Researcher: The target is a bacterial polymerase/histidinol phosphatase N-terminal domain-containing protein: MVYDFHTHTLLSDGEFSPIELIRRALVNNYRAIALTDHASLGELPRIIQETTEACALARSHWNIFAIPGIELTHVPAYAIAEAAKKAKELGAWIVVVHGERE

The starting antibody Fv is: VH: EVQLVQSGGGLVQPGRSLRLSCTASGFDFSFFYMSWVRQAPGKGLEWVGFIDDAAAGYTTEYAASVKGRFTISRDDSKSIAYLQMNSLKTEDTAVYYCTRLDLVSSYWGQGTLVTVSS VL: DVVMTQSPLSLPVTPGEPASISCRSSQSVEKIFGFSRLDWYLQKPGQSPQLLIYLASHRASGVPDRFSGSGSGTDFTLKISRVEAEDVGVYYCMQKDASYRVTFGPGTKVDIK

In silico complex, binder last:
Amino acid sequence: MVYDFHTHTLLSDGEFSPIELIRRALVNNYRAIALTDHASLGELPRIIQETTEACALARSHWNIFAIPGIELTHVPAYAIAEAAKKAKELGAWIVVVHGERE
Amino acid sequence: EVQLVQSGGGLVQPGRSLRLSCTASGFDFSFFYMSWVRQAPGKGLEWVGFIDDAAAGYTTEYAASVKGRFTISRDDSKSIAYLQMNSLKTEDTAVYYCTRLDLVSSYWGQGTLVTVSS
Amino acid sequence: DVVMTQSPLSLPVTPGEPASISCRSSQSVEKIFGFSRLDWYLQKPGQSPQLLIYLASHRASGVPDRFSGSGSGTDFTLKISRVEAEDVGVYYCMQKDASYRVTFGPGTKVDIK
Repeated sequence: MVYDFHTHTLLSDGEFSPIELIRRALVNNYRAIALTDHASLGELPRIIQETTEACALARSHWNIFAIPGIELTHVPAYAIAEAAKKAKELGAWIVVVHGERE
Repeated sequence: EVQLVQSGGGLVQPGRSLRLSCTASGFDFSFFYMSWVRQAPGKGLEWVGFIDDAAAGYTTEYAASVKGRFTISRDDSKSIAYLQMNSLKTEDTAVYYCTRLDLVSSYWGQGTLVTVSS
Repeated sequence: DVVMTQSPLSLPVTPGEPASISCRSSQSVEKIFGFSRLDWYLQKPGQSPQLLIYLASHRASGVPDRFSGSGSGTDFTLKISRVEAEDVGVYYCMQKDASYRVTFGPGTKVDIK
């Protein structure tokens, strides 16, 4: 099973709409993907709602574990924990902190 | 609305064969793996096996108790999954369910009783 | 092969009181994105099984918030905060591996005493 848990869509700096990215992942034999667009604090509700809806739509049409998430970007270090908690309350399944994978 | 409607089943003697059908509607069947689960009378649920989609090459897996005797297949043009049961034994007596087991949801057929008795 | 066990196997309950069901796996349950691939099903009398909880702790669509799941590794718990009459049936835990192979627990029969 092939996974990609750190991806970006047109909601931030990626090339494809959320649903198009998921479809392309399916075509490339991915069975799991997380949509983790860059988001600042003010963008969380919009990005999480749009990725949640796209992931649910994708799961209703394809055999893929698509989950909504975000990558916290430009959040002061002292606010990261609270921002991650808020993101999960808004419906994000995974929260990536910008540069976490460096 | 996702629906899985089962047909087939009935009373059959040991050593004989039976084929169960599961007709899917309300979703694009060709994109989903399909599973079979059975339940002997008064007993718990037992996984039988699955068949994956075309992109995965229609690969199958089976529980040890049925491997070599049961074959799962599908016809994507008709949206039907099949369970071919050969060399039936009395311990195969059960209600058989076809299922679509997603990671965050599941859909089950109504169940089909198969009775294997002499 | 993974073996699933449940405790208790029979659970008589009084409506309005809490209930708890334990599920144990012989091997650590596989994770995806940090979520344990452990589900809970309810089979009401005469019905097909219904998904209650997926990924150990997430309620399926339409499932009341009195149902909650927890646990990781080999030990998982389903809790009903206040049992209602419609909650009668058999509860199964189920693990699912990366190859889509599935193992059910033996079931816990919940009945009104």

What is the site like?

Modeller: It spans target strands carrying Y3, A32 and F65, helical residues including L26 and H61, and loops bearing R31, W62, N63 and W93. Numbering is sequential along each chain. All structures and outcomes here are computed predictions about the interface, not measurements.

Researcher: What does heavy-chain D53G do? The aspartate forms a salt bridge with target R31.

Modeller: Predicted binding is greatly reduced, and no reliable pose emerges. Glycine cannot pair with arginine and may also loosen the loop. The start remains the incumbent, our best design so far.

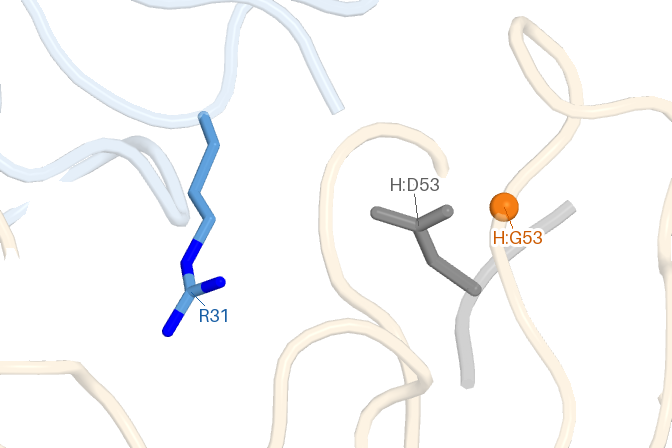
Heavy-chain D53G beside target R31, with the old side chain gray, the new one orange and target residues blue. The close-ups each come from a single predicted structure, whose polar contacts are dashed; the discussion ignores those that don't recur across predictions.

Researcher: Light-chain L55 rests against target F65 and W93. What about L55R?

Modeller: It sharply reduces predicted binding, leaving the antibody's placement uncertain. A charge probably fits poorly against this aromatic patch.

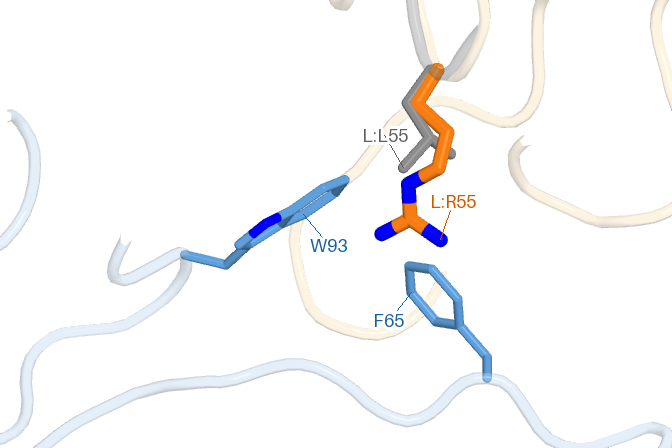
Light-chain L55R overlaid on the earlier pose, with target F65 and W93.

Researcher: And heavy-chain D53R + light-chain L55Q, at those same contacts?

Modeller: Predicted binding is again much reduced, without a dependable pose. Arginine may repel target R31, and glutamine is less hydrophobic than leucine, but their effects cannot be separated.

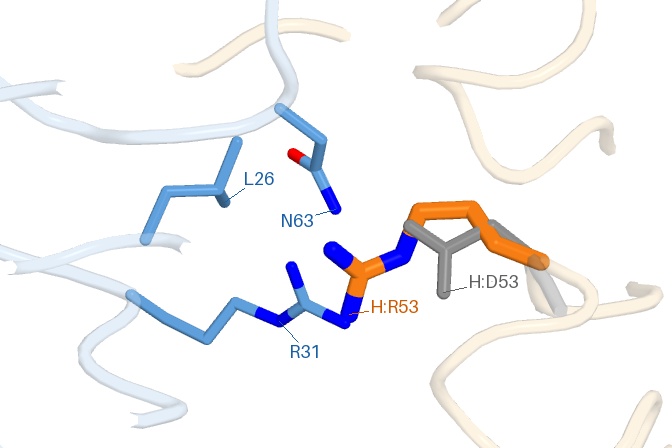
Heavy-chain D53R overlaid on the earlier pose, with target L26, R31 and N63.

Researcher: Take heavy-chain Y33R + light-chain I32K + light-chain L55I. The tyrosine touches target N63, the isoleucine target Y3, A32 and F65, and the leucine that aromatic patch.

Modeller: This design has strongly reduced predicted binding and no trustworthy geometry. Putting charges at packing positions is a plausible cause.

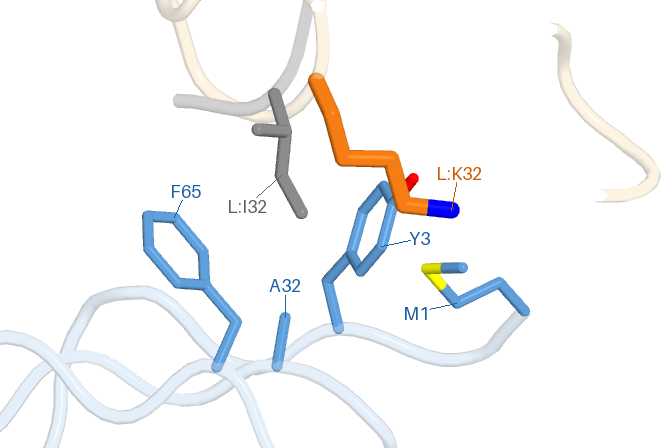
Light-chain I32K overlaid on the earlier pose, with target M1, Y3, A32 and F65.

Researcher: What about heavy-chain F31W + heavy-chain D52T + light-chain F33I?

Modeller: Heavy-chain F31 contacts target L26 and W62 and shares a backbone hydrogen bond with N63. Heavy-chain D52 grazes target R31 and N63, while light-chain F33 nestles among target F5, A32, I33, F65 and I67. Predicted binding is greatly reduced, and the pose is unresolved. Losing that well-surrounded ring may matter, though any of these substitutions could contribute.

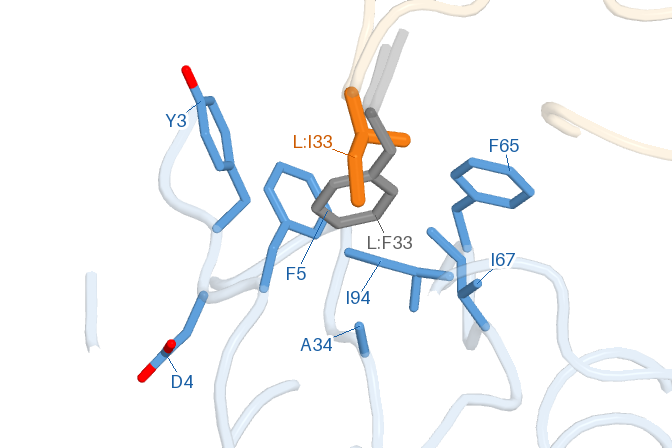
Light-chain F33I with target Y3, D4, F5, A34, F65, I67 and I94.

Researcher: In CDR-H3, heavy-chain L103 leans on target F65. How does L103Q fare?

Modeller: Predicted binding is improved, making this the incumbent. Glutamine still meets target F65, while light-chain F33 gains target A34 and light-chain I32 loses target Y3. These shifts do not clearly explain the gain.

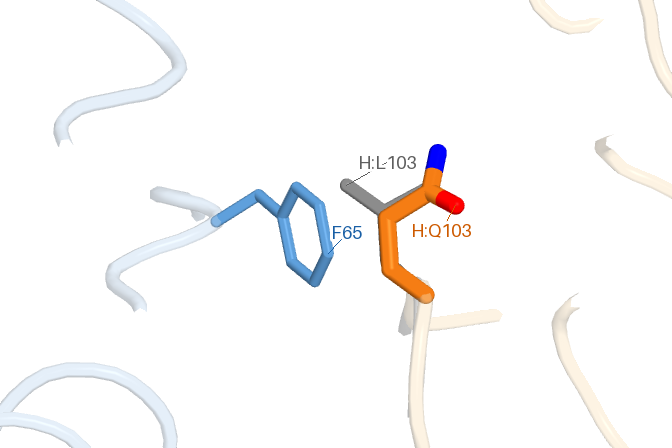
Heavy-chain L103Q beside target F65.

Researcher: Suppose we add heavy-chain A55Q + S106A. A55 only brushes target R31, and S106 has no consistent contact.

Modeller: That improves predicted binding, and both are carried forward. Heavy-chain Q55 hydrogen-bonds to target N29 and the L26 backbone, and heavy-chain D52 gains a salt bridge to target R31. The longer polar side chain probably helps, although heavy-chain A106, still without a stable contact, could act indirectly.

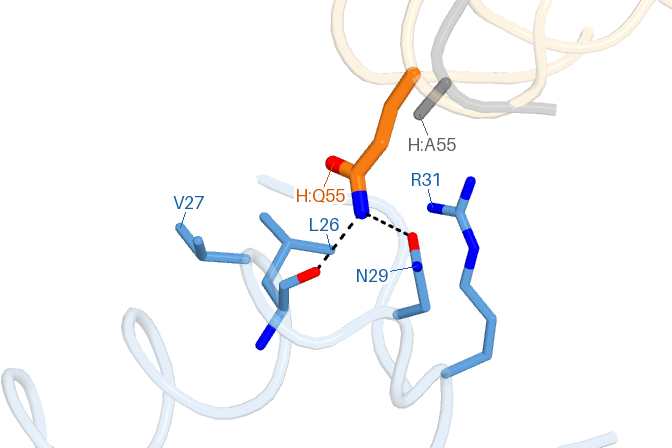
Heavy-chain A55Q with target L26, V27, N29 and R31.

Researcher: And heavy-chain F31E + D53R? Here F31 meets target W62 and the N63 backbone, and D53 pairs with target R31.

Modeller: Predicted binding is reduced. Glutamate keeps the phenylalanine's contacts, but arginine merely skims target L26 and N63. Both salt bridges to target R31 vanish, which likely outweighs new light-chain contacts with target M1 and R31.

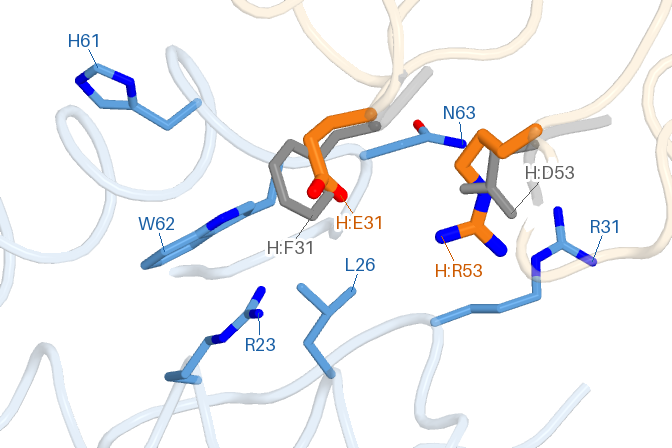
Heavy-chain F31E + D53R with target R23, L26, R31, H61, W62 and N63.

Researcher: What of light-chain I32V + A98D? I32 contacts target A32 and F65, and A98 hardly reaches target M1.

Modeller: Predicted binding is essentially unchanged, so the incumbent stays. The shorter valine retains only target F65, while aspartate settles against target M1.

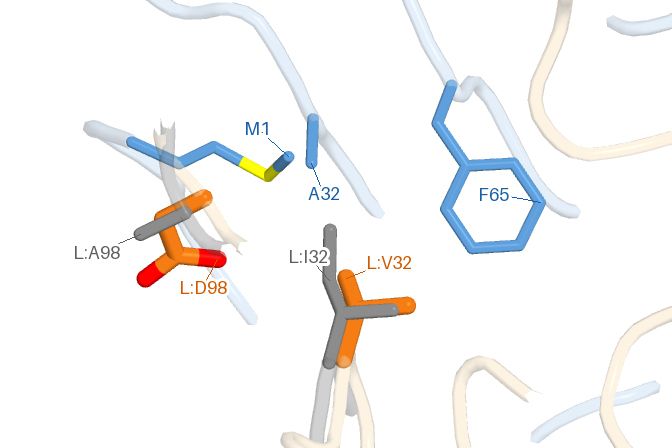
Light-chain I32V + A98D with target M1, A32 and F65.

Researcher: Heavy-chain F32 lies against target H61, W62 and N63. What does F32Y do?

Modeller: It greatly reduces predicted binding. Tyrosine hydrogen-bonds to the target H61 and W62 backbones but leaves N63. Despite gains elsewhere, heavy-chain D52 loses its salt bridge, and light-chain Y100 its hydrogen bond to target N63. Accommodating the hydroxyl may shift the interface, so added hydrogen bonds need not help.

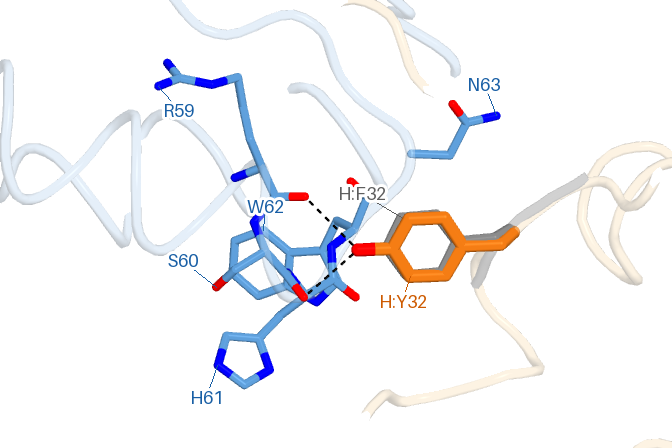
Heavy-chain F32Y with target R59, S60, H61, W62 and N63.

Researcher: Consider heavy-chain Q55A + light-chain I32V. The glutamine bonds to target L26 and N29, and the isoleucine touches target A32 and F65.

Modeller: Predicted binding is reduced. Alanine just grazes target R31, and valine loses target A32. Since that valine is tolerated alongside light-chain A98D, the missing glutamine bonds are the likelier cause.

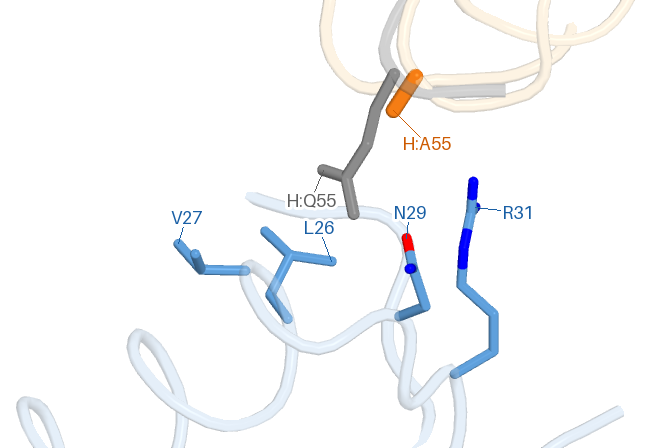
Heavy-chain Q55A with target L26, V27, N29 and R31.

Researcher: What happens with heavy-chain D53Q + Q55F + A56D? These CDR-H2 residues respectively supply a salt bridge, those hydrogen bonds and a faint touch on target R31.

Modeller: Predicted binding is severely reduced, with no credible placement. Removing the charge and the hydrogen-bonding amide from their positions may undo this polar patch.

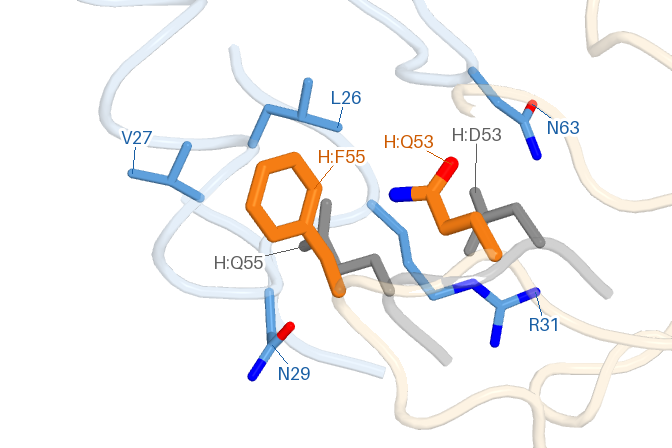
Heavy-chain Q55F + D53Q with target L26, V27, N29, R31 and N63.

Researcher: And light-chain A98D alone, where alanine scarcely meets target M1?

Modeller: Predicted binding is about the same, and the incumbent holds. Aspartate contacts target M1 and hydrogen-bonds to Y3, but heavy-chain Y33 loses target N63 and heavy-chain D52 its salt bridge. These changes may cancel.

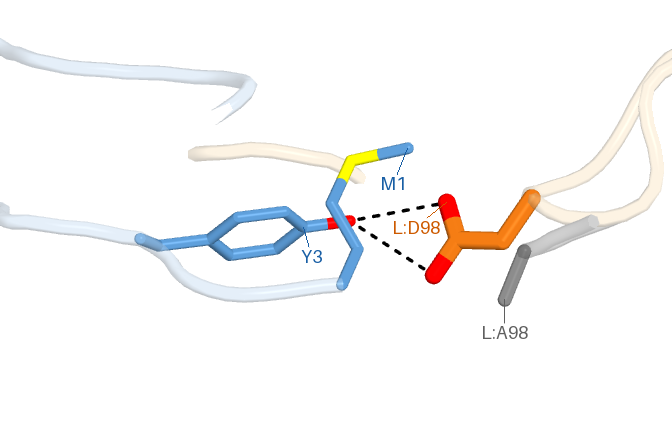
Light-chain A98D with target M1 and Y3.

Researcher: How about heavy-chain F32Y + light-chain F33V + light-chain F35L?

Modeller: The first ring contacts target H61 through N63, the second a broad patch including target F5, F65 and I67, and the third target W93. Predicted binding is greatly reduced, and the pose is uncertain. The tyrosine is damaging alone, so the cost of shrinking the light-chain residues is unclear.

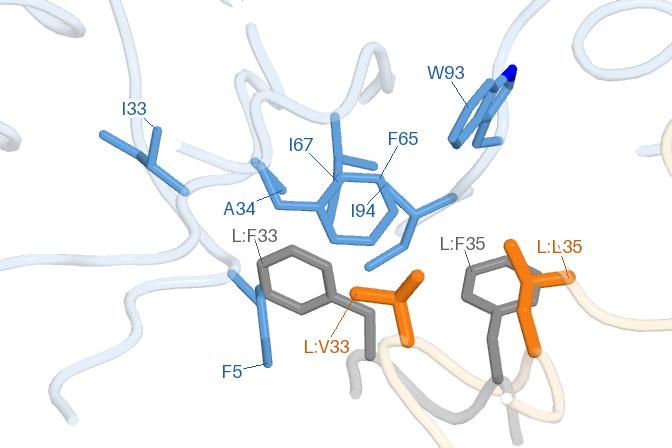
Light-chain F33V + F35L with target F5, I33, A34, F65, I67, W93 and I94.

Researcher: What does light-chain I32F do where isoleucine meets target A32 and F65?

Modeller: It reduces predicted binding. The ring adds target M1 and Y3, and heavy-chain V104 reaches target W93, but heavy-chain Y33 and D52 lose their interactions with target N63 and R31. Extra bulk may nudge the heavy chain out of position.

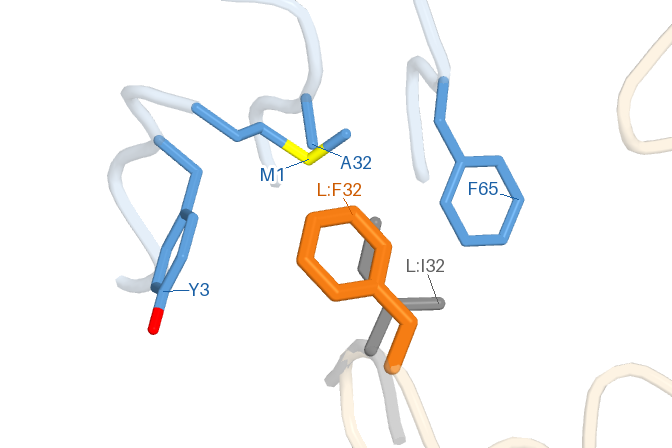
Light-chain I32F with target M1, Y3, A32 and F65.

Researcher: Take heavy-chain D102T + light-chain H58F + light-chain A98D. The aspartate has no persistent contact, the histidine touches target W93, and the alanine brushes target M1.

Modeller: Predicted binding is improved, and this becomes the incumbent. Threonine grazes target N63, phenylalanine lies against W93, and the new aspartate contacts M1 and hydrogen-bonds to Y3. Other contacts rearrange: light-chain Y54 and L55 leave target W93, and light-chain Y100 trades target N63 for M1. Light-chain A98D alone is neutral, so the other substitutions probably contribute, perhaps through a more hydrophobic partner for the tryptophan or removal of a charge near the interface.

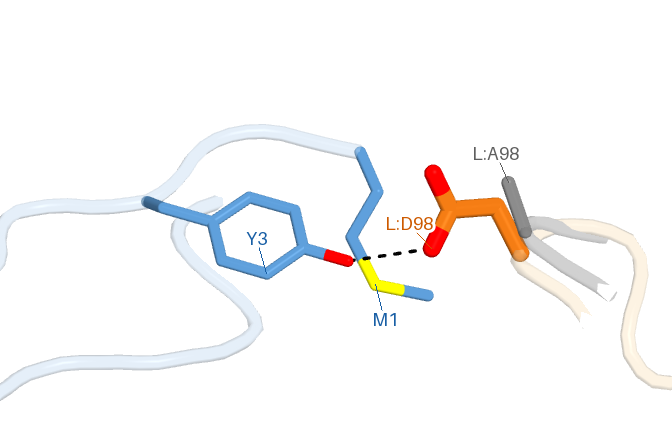
Light-chain A98D beside target M1 and Y3.

Researcher: And heavy-chain F32D + light-chain Y100W? The phenylalanine covers target H61, W62 and N63, and the tyrosine touches target M1.

Modeller: Predicted binding is sharply reduced. Aspartate keeps only target N63, while tryptophan reaches target M1, R31 and N63. Lost aromatic packing in the heavy chain plausibly dominates, though neither substitution is isolated.

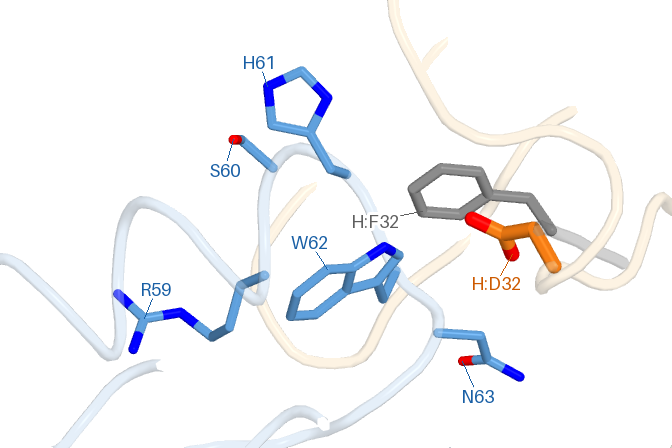
Heavy-chain F32D with target R59, S60, H61, W62 and N63.

Researcher: Which design is best overall?

Modeller: The one with heavy-chain A55Q + D102T + L103Q + S106A and light-chain H58F + A98D. Predicted binding is greatly improved over the start, with moderate confidence in the modelled interface. Its sequence is: VH: EVQLVQSGGGLVQPGRSLRLSCTASGFDFSFFYMSWVRQAPGKGLEWVGFIDDAQAGYTTEYAASVKGRFTISRDDSKSIAYLQMNSLKTEDTAVYYCTRLTQVSAYWGQGTLVTVSS VL: DVVMTQSPLSLPVTPGEPASISCRSSQSVEKIFGFSRLDWYLQKPGQSPQLLIYLASFRASGVPDRFSGSGSGTDFTLKISRVEAEDVGVYYCMQKDDSYRVTFGPGTKVDIK

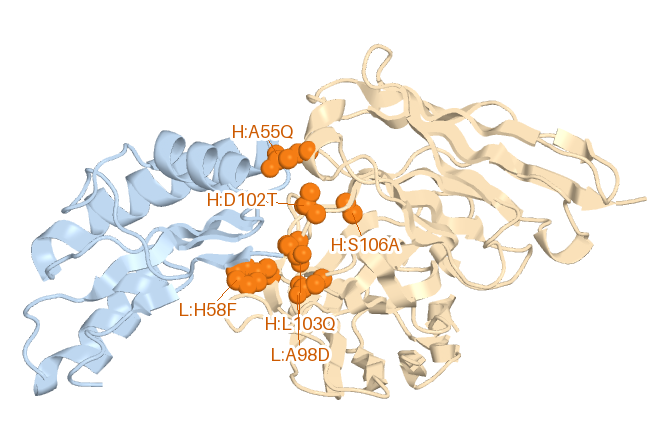
The final complex, with the target pale blue, the antibody pale orange and side chains differing from the start as orange spheres.

Researcher: What does this target want from a binder?

Modeller: The predictions favor aromatic packing flanked by matched polar groups. In the heavy chain, that means phenylalanines at 31 and 32 around target W62, aspartate at 53 facing target R31, glutamine at 55 reaching target L26 and N29, and glutamine at 103 beside target F65. In the light chain, they favor F33 against the target strands, medium-sized aliphatic residues at 32 and 55 by target F65, and F35 and F58 on target W93. Several of these preferences rest on combined substitutions.

They disfavor positive charges at the packing positions, removing the acid at heavy-chain 53, a hydroxyl on the ring at heavy-chain 32, and extra bulk at light-chain 32, even when such changes add contacts.